Researcher: A tryptophan on one helix stands out at this site on acylphosphatase from a Micrarchaeota archaeon, with glycine-rich loops nearby. The binder is an antibody Fv.

The target sequence is: MAFCAHLIAKGKVQGVNFRWYVQQTAKELGLTGWVKNLQDGTVEIFCESETEKEYRDFLGRVENGGQGRGPSAISVEEVKVVDFERDIPRKHDYFNIEY

The starting design is: VH: EVQLQQSGAEVVRSGASVKLSCTASGFSIEFAQVHWVKQRPEKGLEWIGWIFFDGDTTYVPKFQGKATMTADTSSNTAYLQLSSLTSEDTAVYYCNAYGLSPEDSDYYWGQGTLVTVSA VL: DIVMTQSQKFMSTSVGDRVSITCKASQNVNKYVAWYQQKPGQSPKLMIYSASTRFTGVPDRFTGSGSGTDFTLTISNMQSEDLADYFCQQYNSDRYTFGAGTKLELK

Predicted structure:
Amino acid sequence: MAFCAHLIAKGKVQGVNFRWYVQQTAKELGLTGWVKNLQDGTVEIFCESETEKEYRDFLGRVENGGQGRGPSAISVEEVKVVDFERDIPRKHDYFNIEY
Amino acid sequence: EVQLQQSGAEVVRSGASVKLSCTASGFSIEFAQVHWVKQRPEKGLEWIGWIFFDGDTTYVPKFQGKATMTADTSSNTAYLQLSSLTSEDTAVYYCNAYGLSPEDSDYYWGQGTLVTVSA
Amino acid sequence: DIVMTQSQKFMSTSVGDRVSITCKASQNVNKYVAWYQQKPGQSPKLMIYSASTRFTGVPDRFTGSGSGTDFTLTISNMQSEDLADYFCQQYNSDRYTFGAGTKLELK
């Protein structure tokens, strides 16, 4: 059973390899799901975690961005939690970048 | 020390192609966006685009078809190929790189490569 | 494309002066503006990004301000080593653009 969340990230999050950063962060923390650019310039994330601690760690890293410096750095201004559910069967085997 | 070392000056014939290199030392290109910038006297700086190690690229439309960016992580080198050269391509070309992690977040520019297109 | 306009091509200044270089964007670029310094025969050097964040090693006398369309680089207590060309750059859009530059010279 998993913790599942739907997130929307706003800021300078497209064209700065943010989806790659999200994917690597998810892999490090053992999350599955996907990440996708939206036409309005935001990024949508669906994530599944085994524990709430993993989810909170993931969310915190996403909110803080990649900590890069300079003109091409990720700059996350807001992460909106659109939906959050407990005790849901995990549906994904990997964390993928979607198009 | 973190450094981007660019290949030497080139004199090339109109209509030919040239491939410029930008080799990183002190950090891995694998986790960096490499940008290319053109500078002509009195024209200022023109951004060409960037390449990320996974093959992702962005080009300004005027450079699509003119410029091709590639990267080779095994040699820690990014490349800019310019094709169908004209006198408008005579310029200094810079690479710069920005890493995505705190450990790789130092940024600087290569020393530039002068390309001179002869008739 | 977003045009970055630096209305002053040249600015005369003296050591110790306070100098302000302006840059205007043709449309909203939020805070996603950088400032570069370039001396003759050298590559550009990043000074400021995110409109007001000093890059590592940049002296406190350099300050950036502004948001939206109007941006300023201010050098307080100008030093002889600060004589250079200064360029603004927007990176709000996927097509990064630079201002034409402002050259500081002694007078």

Modeller: That tryptophan is Trp20. Binder residues carry HC or LC, for heavy or light chain, and all others belong to the target; numbering is sequential along each chain. All structures and binding effects here are computed, not measured.

Researcher: What does HC F53P do? HC Phe53, in CDR-H2, rests against Trp20.

Modeller: The calculation disfavors it. Proline makes no lasting target contact, and HC Phe52 also leaves Trp20, although HC Asp56 gains a salt bridge with Arg19. Losing aromatic cover for the tryptophan is the likely cost.

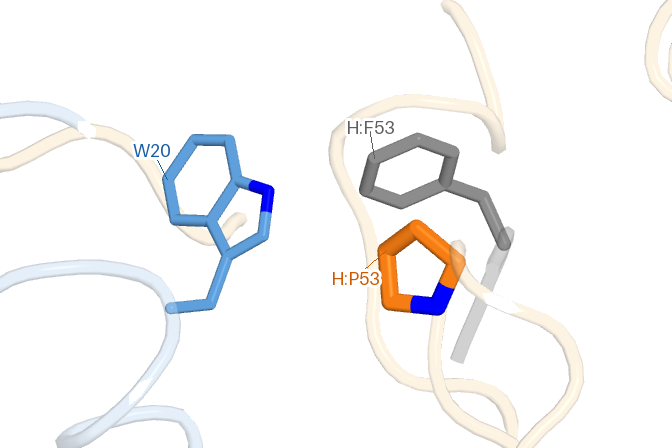
HC F53P beside Trp20, with the old side chain gray, the new one orange and target residues blue. Only one of the repeated predictions is pictured each time, with dashes for its possible hydrogen bonds; the text follows the consensus of the predictions, so the two can differ.

Researcher: What about HC F52N with LC Y91M? HC Phe52 lies against Asn17 and Trp20. LC Tyr91, in CDR-L3, touches Pro71 and hydrogen-bonds to Lys12 through its backbone.

Modeller: This variant is strongly disfavored and has no reliable predicted pose. Removing aromatic rings from both chains may cost too much packing, but the mutations cannot be judged separately.

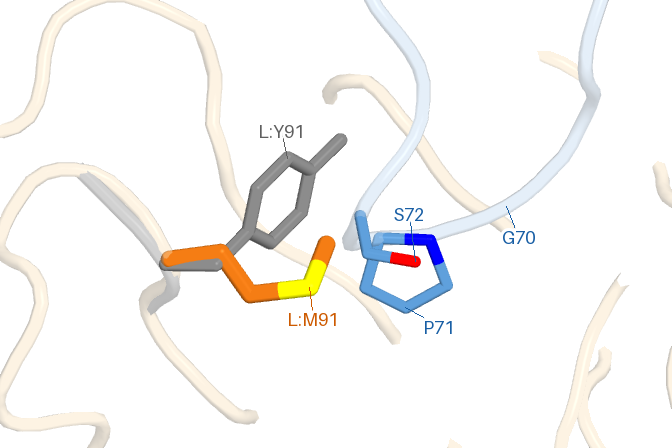
LC Y91M near Gly70, Pro71 and Ser72, with the variant overlaid on the earlier design's pose.

Researcher: LC Tyr32, in CDR-L1, touches Lys12 and hydrogen-bonds to Glu77. How does LC Y32W fare?

Modeller: It is favored by the calculation and becomes the best design so far. The tryptophan spreads across Gly11, Lys12, Ser75 and Glu77. Its broader ring probably covers these strands well enough to outweigh the lost hydrogen bond. Elsewhere, HC Tyr107 reaches Pro71 as HC Tyr98 shifts away from it.

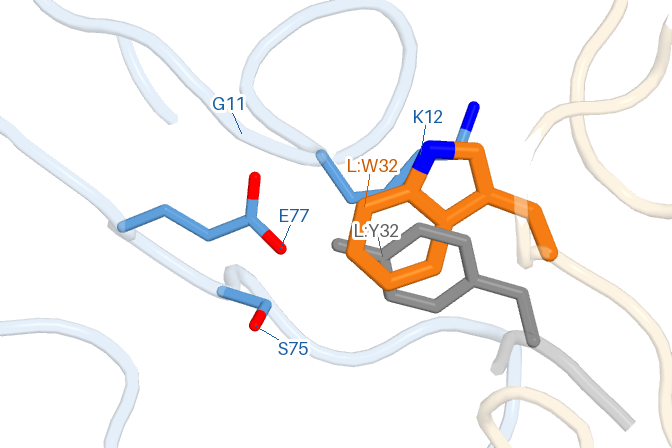
LC Y32W with Gly11, Lys12, Ser75 and Glu77.

Researcher: Take HC D56N, HC Y98A and HC S101Y together. HC Asp56 only grazes Asn17. In CDR-H3, HC Tyr98 contacts Gly68, Arg69 and Ala73, with a hydrogen bond to the Gly68 backbone, while HC Ser101 has no stable contact.

Modeller: The calculation favors the combination, and all three mutations carry forward. HC Asn56 makes no lasting contact and HC Ala98 just brushes Ser72, but HC Tyr101 settles against Tyr21 and Gly66. HC Leu100 gains a backbone-to-backbone hydrogen bond with Gly68. CDR-H3 seems to fit better between helix and loop, though no single mutation can take the credit.

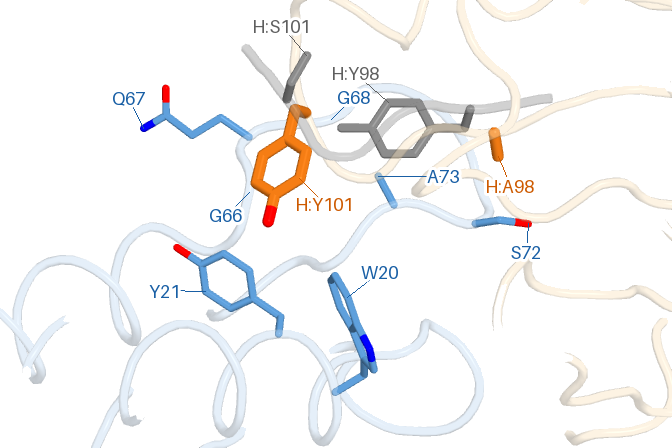
HC Y98A and HC S101Y with Trp20, Tyr21, Gly66, Gln67, Gly68, Ser72 and Ala73.

Researcher: And HC F52G with HC Y101F? The old rings contact Asn17 and Trp20, and Tyr21 and Gly66, respectively.

Modeller: That pair is heavily disfavored. Glycine offers no steady contact, and HC Phe101 sits against Trp20 and Tyr21. The hydrogen bonds from HC Gln33 to Asn17 and from HC Leu100 to Gly68 disappear. The gap left at HC position 52 is a plausible cause, but the missing hydroxyl could contribute.

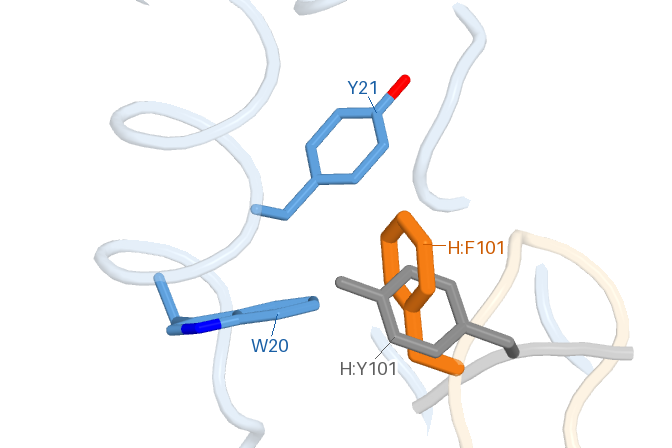
HC Y101F with Trp20 and Tyr21, the old binder overlaid on the new pose.

Researcher: What if HC Y101T alone replaces the ring lying on Tyr21 and Gly66?

Modeller: The result is disfavored by the calculation. Threonine makes no stable contact, and neighboring HC Leu100 loses both Trp20 and its bond to Gly68. The tyrosine's reach probably helps hold this stretch of CDR-H3 in place.

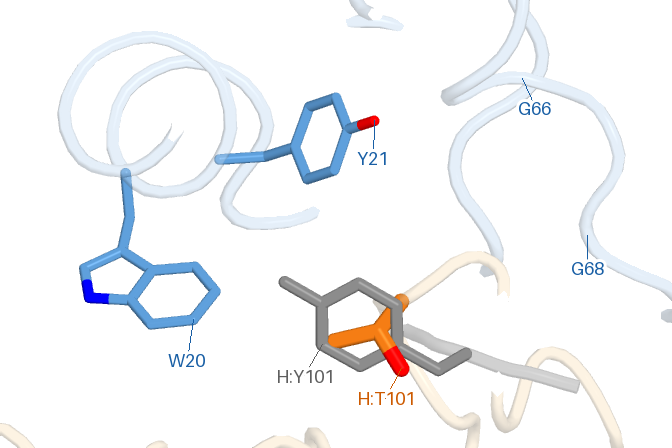
HC Y101T with Trp20, Tyr21, Gly66 and Gly68.

Researcher: Further along that loop, HC Ser105 touches Gly68. What happens with HC S105Y?

Modeller: The calculation is essentially indifferent, so serine stays. The tyrosine hydrogen-bonds to Arg69 through its backbone. That needs no ring, which may explain why the added bulk brings nothing.

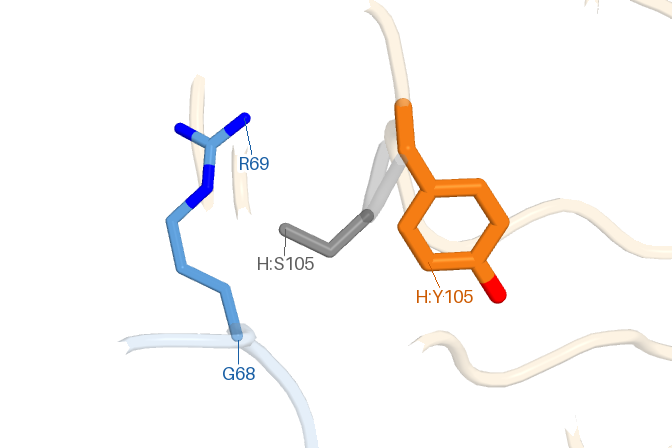
HC S105Y with Gly68 and Arg69.

Researcher: How about HC F52Y with LC Y91A? HC Phe52 meets Asn17 and Trp20, while LC Tyr91 lies against Lys12 and Pro71 and keeps its backbone bond to Lys12.

Modeller: The calculation strongly disfavors them, and no dependable pose emerges. Alanine would give up the ring's packing, and an added hydroxyl might fit poorly beside Asn17. Either or both could be responsible.

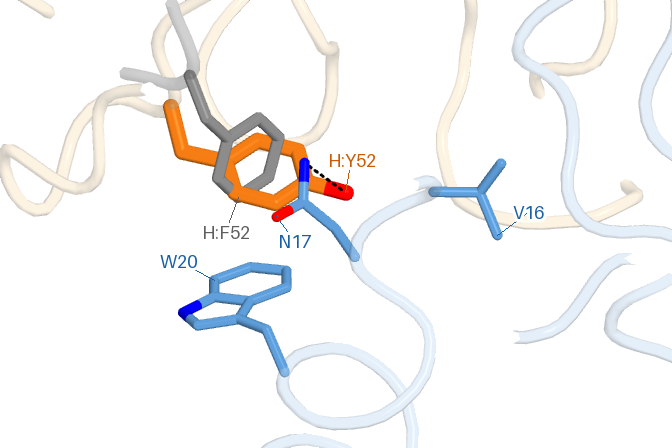
HC F52Y with Val16, Asn17 and Trp20.

Researcher: Consider HC Q33E with HC L100P. HC Gln33, in CDR-H1, hydrogen-bonds to Asn17 and the Gly15 backbone. HC Leu100 contacts Trp20 and Ile74 and makes the backbone bond to Gly68.

Modeller: This variant is disfavored by a wide margin. The glutamate bonds to Ser72 instead, and the proline only skims Asn17 and Trp20. Proline lacks a backbone NH and glutamate lacks glutamine's amide donor, so both could disrupt the hydrogen bonding.

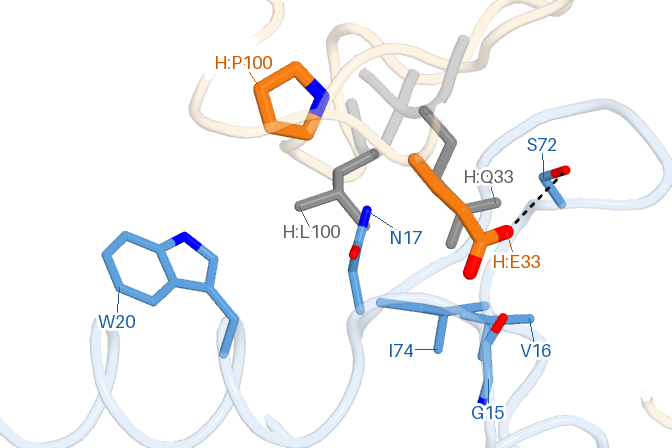
HC Q33E and HC L100P with Gly15, Val16, Asn17, Trp20, Ser72 and Ile74.

Researcher: What of HC H35S with HC Y101H? HC His35 hydrogen-bonds to Ser72, and HC Tyr101 rests on Tyr21 and Gly66.

Modeller: They too are strongly disfavored. Neither replacement holds a target contact, and HC Leu100 loses Trp20, Ile74 and its Gly68 bond. The smaller side chains may fall short of their partners, with the blame unresolved between them.

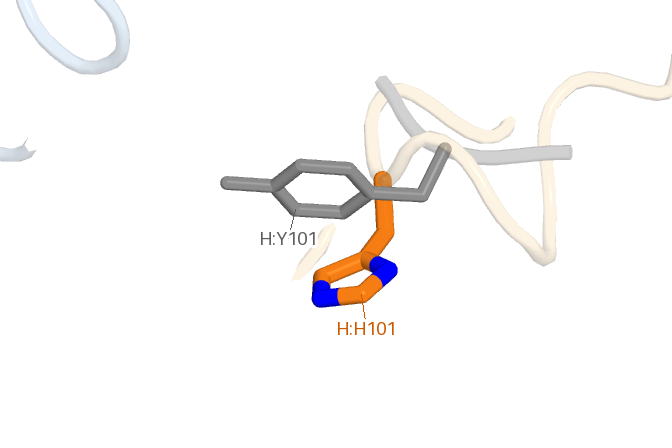
HC Y101H, with the old binder overlaid on the new pose and no target residue close enough to draw.

Researcher: LC Tyr96, in CDR-L3, makes only glancing contact with Gly15. What does LC Y96W do?

Modeller: It is neither favored nor disfavored, and is not kept. Tryptophan reaches Pro71 and Ser72, but the hydrogen bonds from HC His35 to Ser72 and from HC Leu100 to Gly68 are lost. The gains and losses appear to cancel.

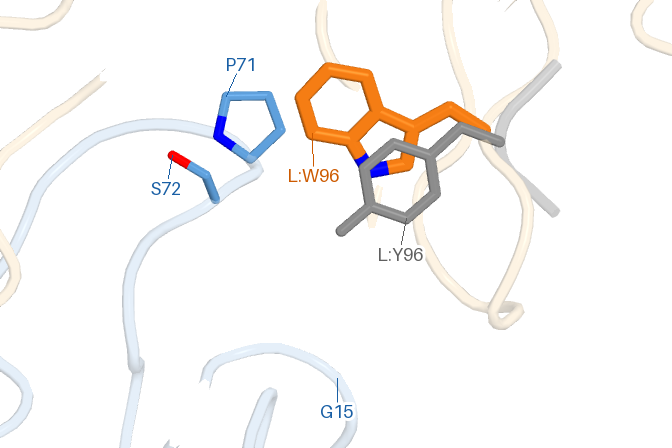
LC Y96W with Gly15, Pro71 and Ser72.

Researcher: And HC F52L by itself, replacing the ring against Asn17 and Trp20?

Modeller: The calculation disfavors it sharply. Leucine keeps Asn17 but misses Trp20. HC Tyr101 moves onto Trp20 and off Gly66, and HC Leu100 loses Ile74 and its Gly68 bond. Hydrophobicity alone seems insufficient here; phenylalanine's flat shape probably matters.

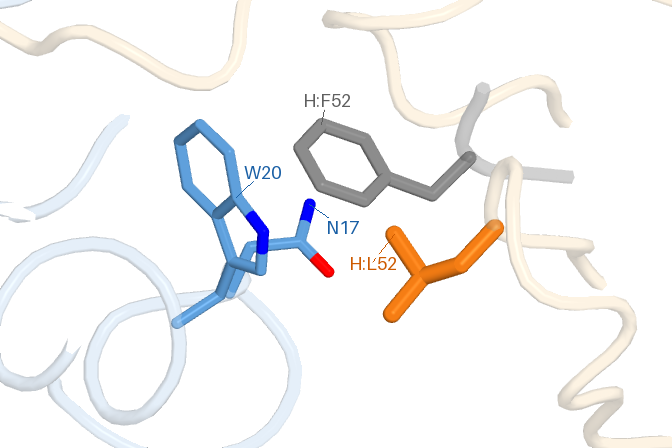
HC F52L with Asn17 and Trp20.

Researcher: Take HC Q33W, HC W50S and HC Y107I. HC Gln33 bonds to Gly15 and Asn17, HC Trp50 covers Gly15, and HC Tyr107 touches Pro71.

Modeller: Together they are heavily disfavored, leaving no trustworthy pose. A bulky ring replaces a hydrogen-bonding amide while rings against glycine and proline are removed. Any of these could spoil the fit.

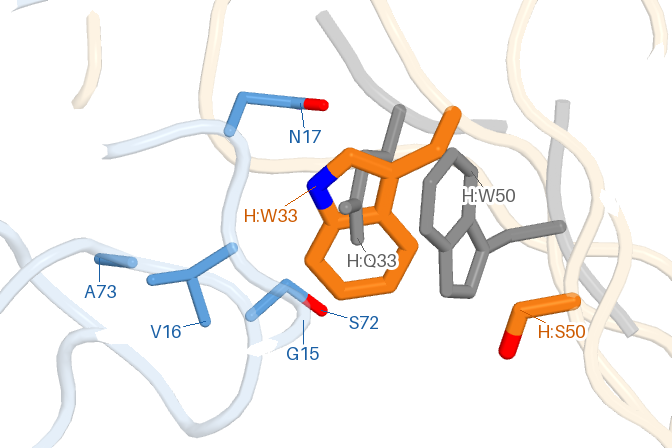
HC Q33W and HC W50S with Gly15, Val16, Asn17, Ser72 and Ala73.

Researcher: What about HC D104S with LC Y96H? HC Asp104, in CDR-H3, has no lasting target contact, and LC Tyr96 grazes Gly15.

Modeller: This pair is favored by the calculation and joins the best design so far. Neither new residue holds a target contact, though HC Ser105 gains a hydrogen bond to the Arg69 backbone. The effect may be indirect, through loop shape; the contacts do not fully explain it or single out either mutation.

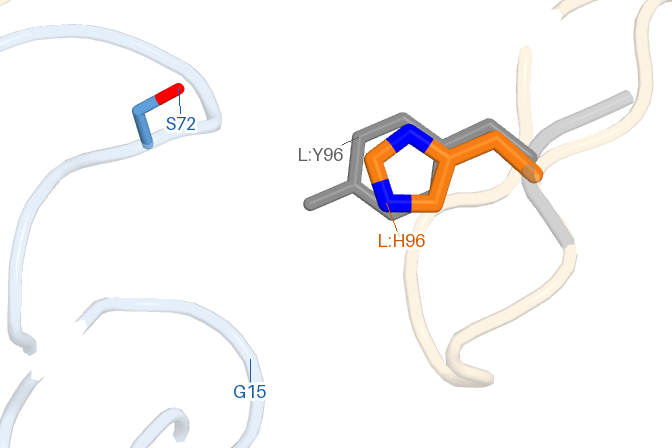
LC Y96H with Gly15 and Ser72.

Researcher: How does HC Q33E fare with HC L100F? HC Gln33 now bonds to Ser72 as well as Gly15 and Asn17. HC Leu100 still contacts Trp20 and Ile74 and bonds to Gly68.

Modeller: The calculation strongly disfavors the combination. Glutamate bonds to Asn17 but no longer to Gly15 or Ser72. Phenylalanine touches Trp20, Tyr21 and Ile74, yet the Gly68 bond is gone, as is the HC Ser105 bond to the Arg69 backbone. The new charge or the larger ring may unsettle the fit.

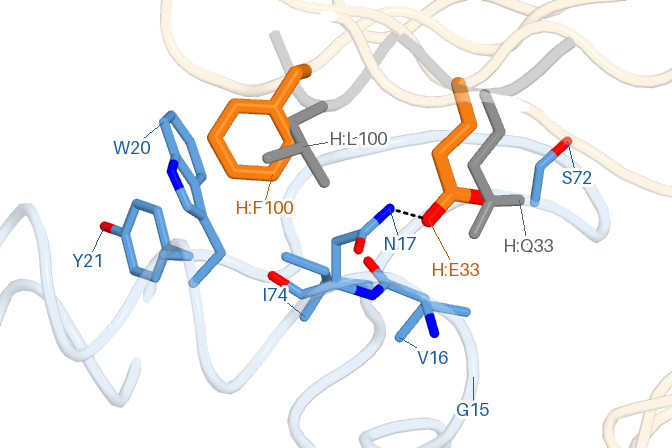
HC L100F and HC Q33E with Gly15, Val16, Asn17, Trp20, Tyr21, Ser72 and Ile74.

Researcher: Consider HC H35L, HC S105G and LC Y91D. HC His35 bonds to Ser72, HC Ser105 touches Gly68 and bonds to Arg69, and LC Tyr91 engages Lys12 and Pro71.

Modeller: This variant is disfavored by a large margin, with no credible pose. The mutations remove hydrogen-bonding side chains and put a charge where a ring meets proline. Each is a plausible cost, but none is isolated.

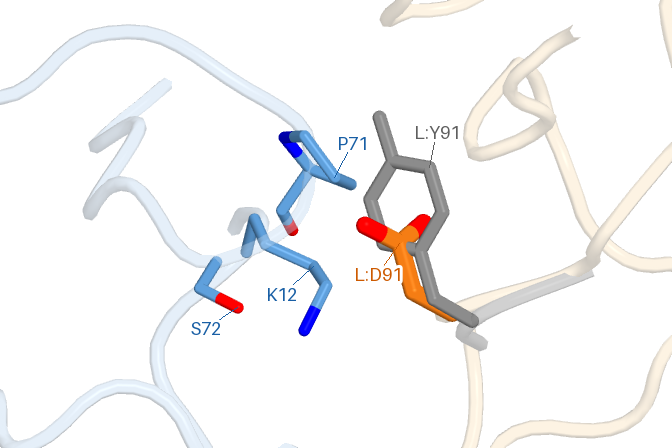
LC Y91D with Lys12, Pro71 and Ser72.

Researcher: What does HC F52L do in the current background, where HC Phe52 still meets Asn17 and Trp20?

Modeller: Again the calculation strongly disfavors it. Leucine touches only Asn17, HC Tyr101 trades Gly66 for Trp20, and the HC Leu100 bond to Gly68 is lost. The repeated pattern suggests that this phenylalanine also helps keep CDR-H3 seated.

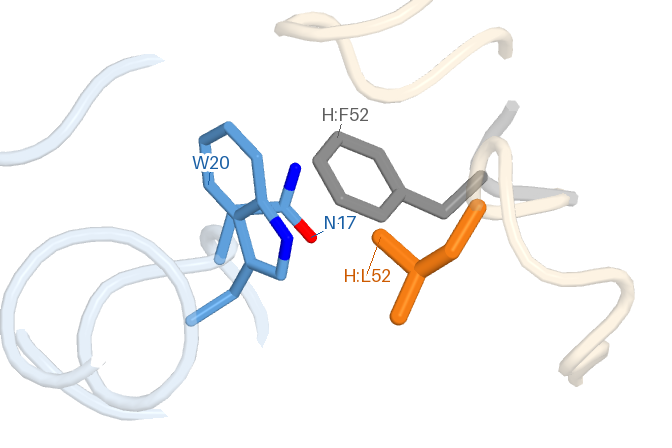
HC F52L in the updated design, with Asn17 and Trp20.

Researcher: Which design comes out best overall?

Modeller: The one carrying HC D56N, HC Y98A, HC S101Y, HC D104S, LC Y32W and LC Y96H. The calculation favors it greatly over the start, and its interface is predicted with confidence.

Its sequence is: VH: EVQLQQSGAEVVRSGASVKLSCTASGFSIEFAQVHWVKQRPEKGLEWIGWIFFDGNTTYVPKFQGKATMTADTSSNTAYLQLSSLTSEDTAVYYCNAAGLYPESSDYYWGQGTLVTVSA VL: DIVMTQSQKFMSTSVGDRVSITCKASQNVNKWVAWYQQKPGQSPKLMIYSASTRFTGVPDRFTGSGSGTDFTLTISNMQSEDLADYFCQQYNSDRHTFGAGTKLELK

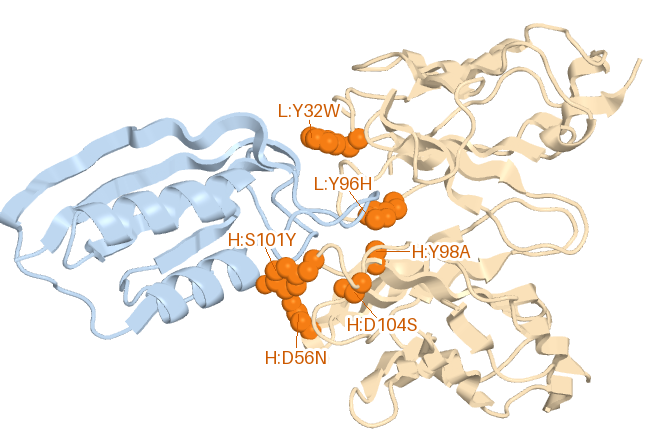
The whole final complex, with the target pale blue, the binder pale orange and side chains that differ from the start as orange spheres.

Researcher: So what does this target want from a binder?

Modeller: The predictions favor aromatic cover for the helix: HC Phe52 and HC Phe53 on Trp20, joined by HC Phe31, and HC Tyr101 on Tyr21 and Gly66. They also favor a broad ring, LC Trp32, over the strands around Lys12 and Glu77.

The loops take a mixture of packing and hydrogen bonds. In the favored design, HC Gln33 and HC His35 supply polar partners for Gly15, Asn17 and Ser72. HC Leu100 touches Trp20 and Ile74 while bonding to Gly68, HC Ser105 and HC Asp106 hold Arg69, and LC Tyr91 spans Lys12 and Pro71. The case for keeping HC Gln33, HC His35, HC Leu100 and LC Tyr91 is less direct, since they change only in combinations.

The predictions argue against giving up the rings at HC positions 52, 53 and 101, and against combinations that strip the loops' polar partners. Extra bulk at HC position 105 or LC position 96 brings no computed benefit.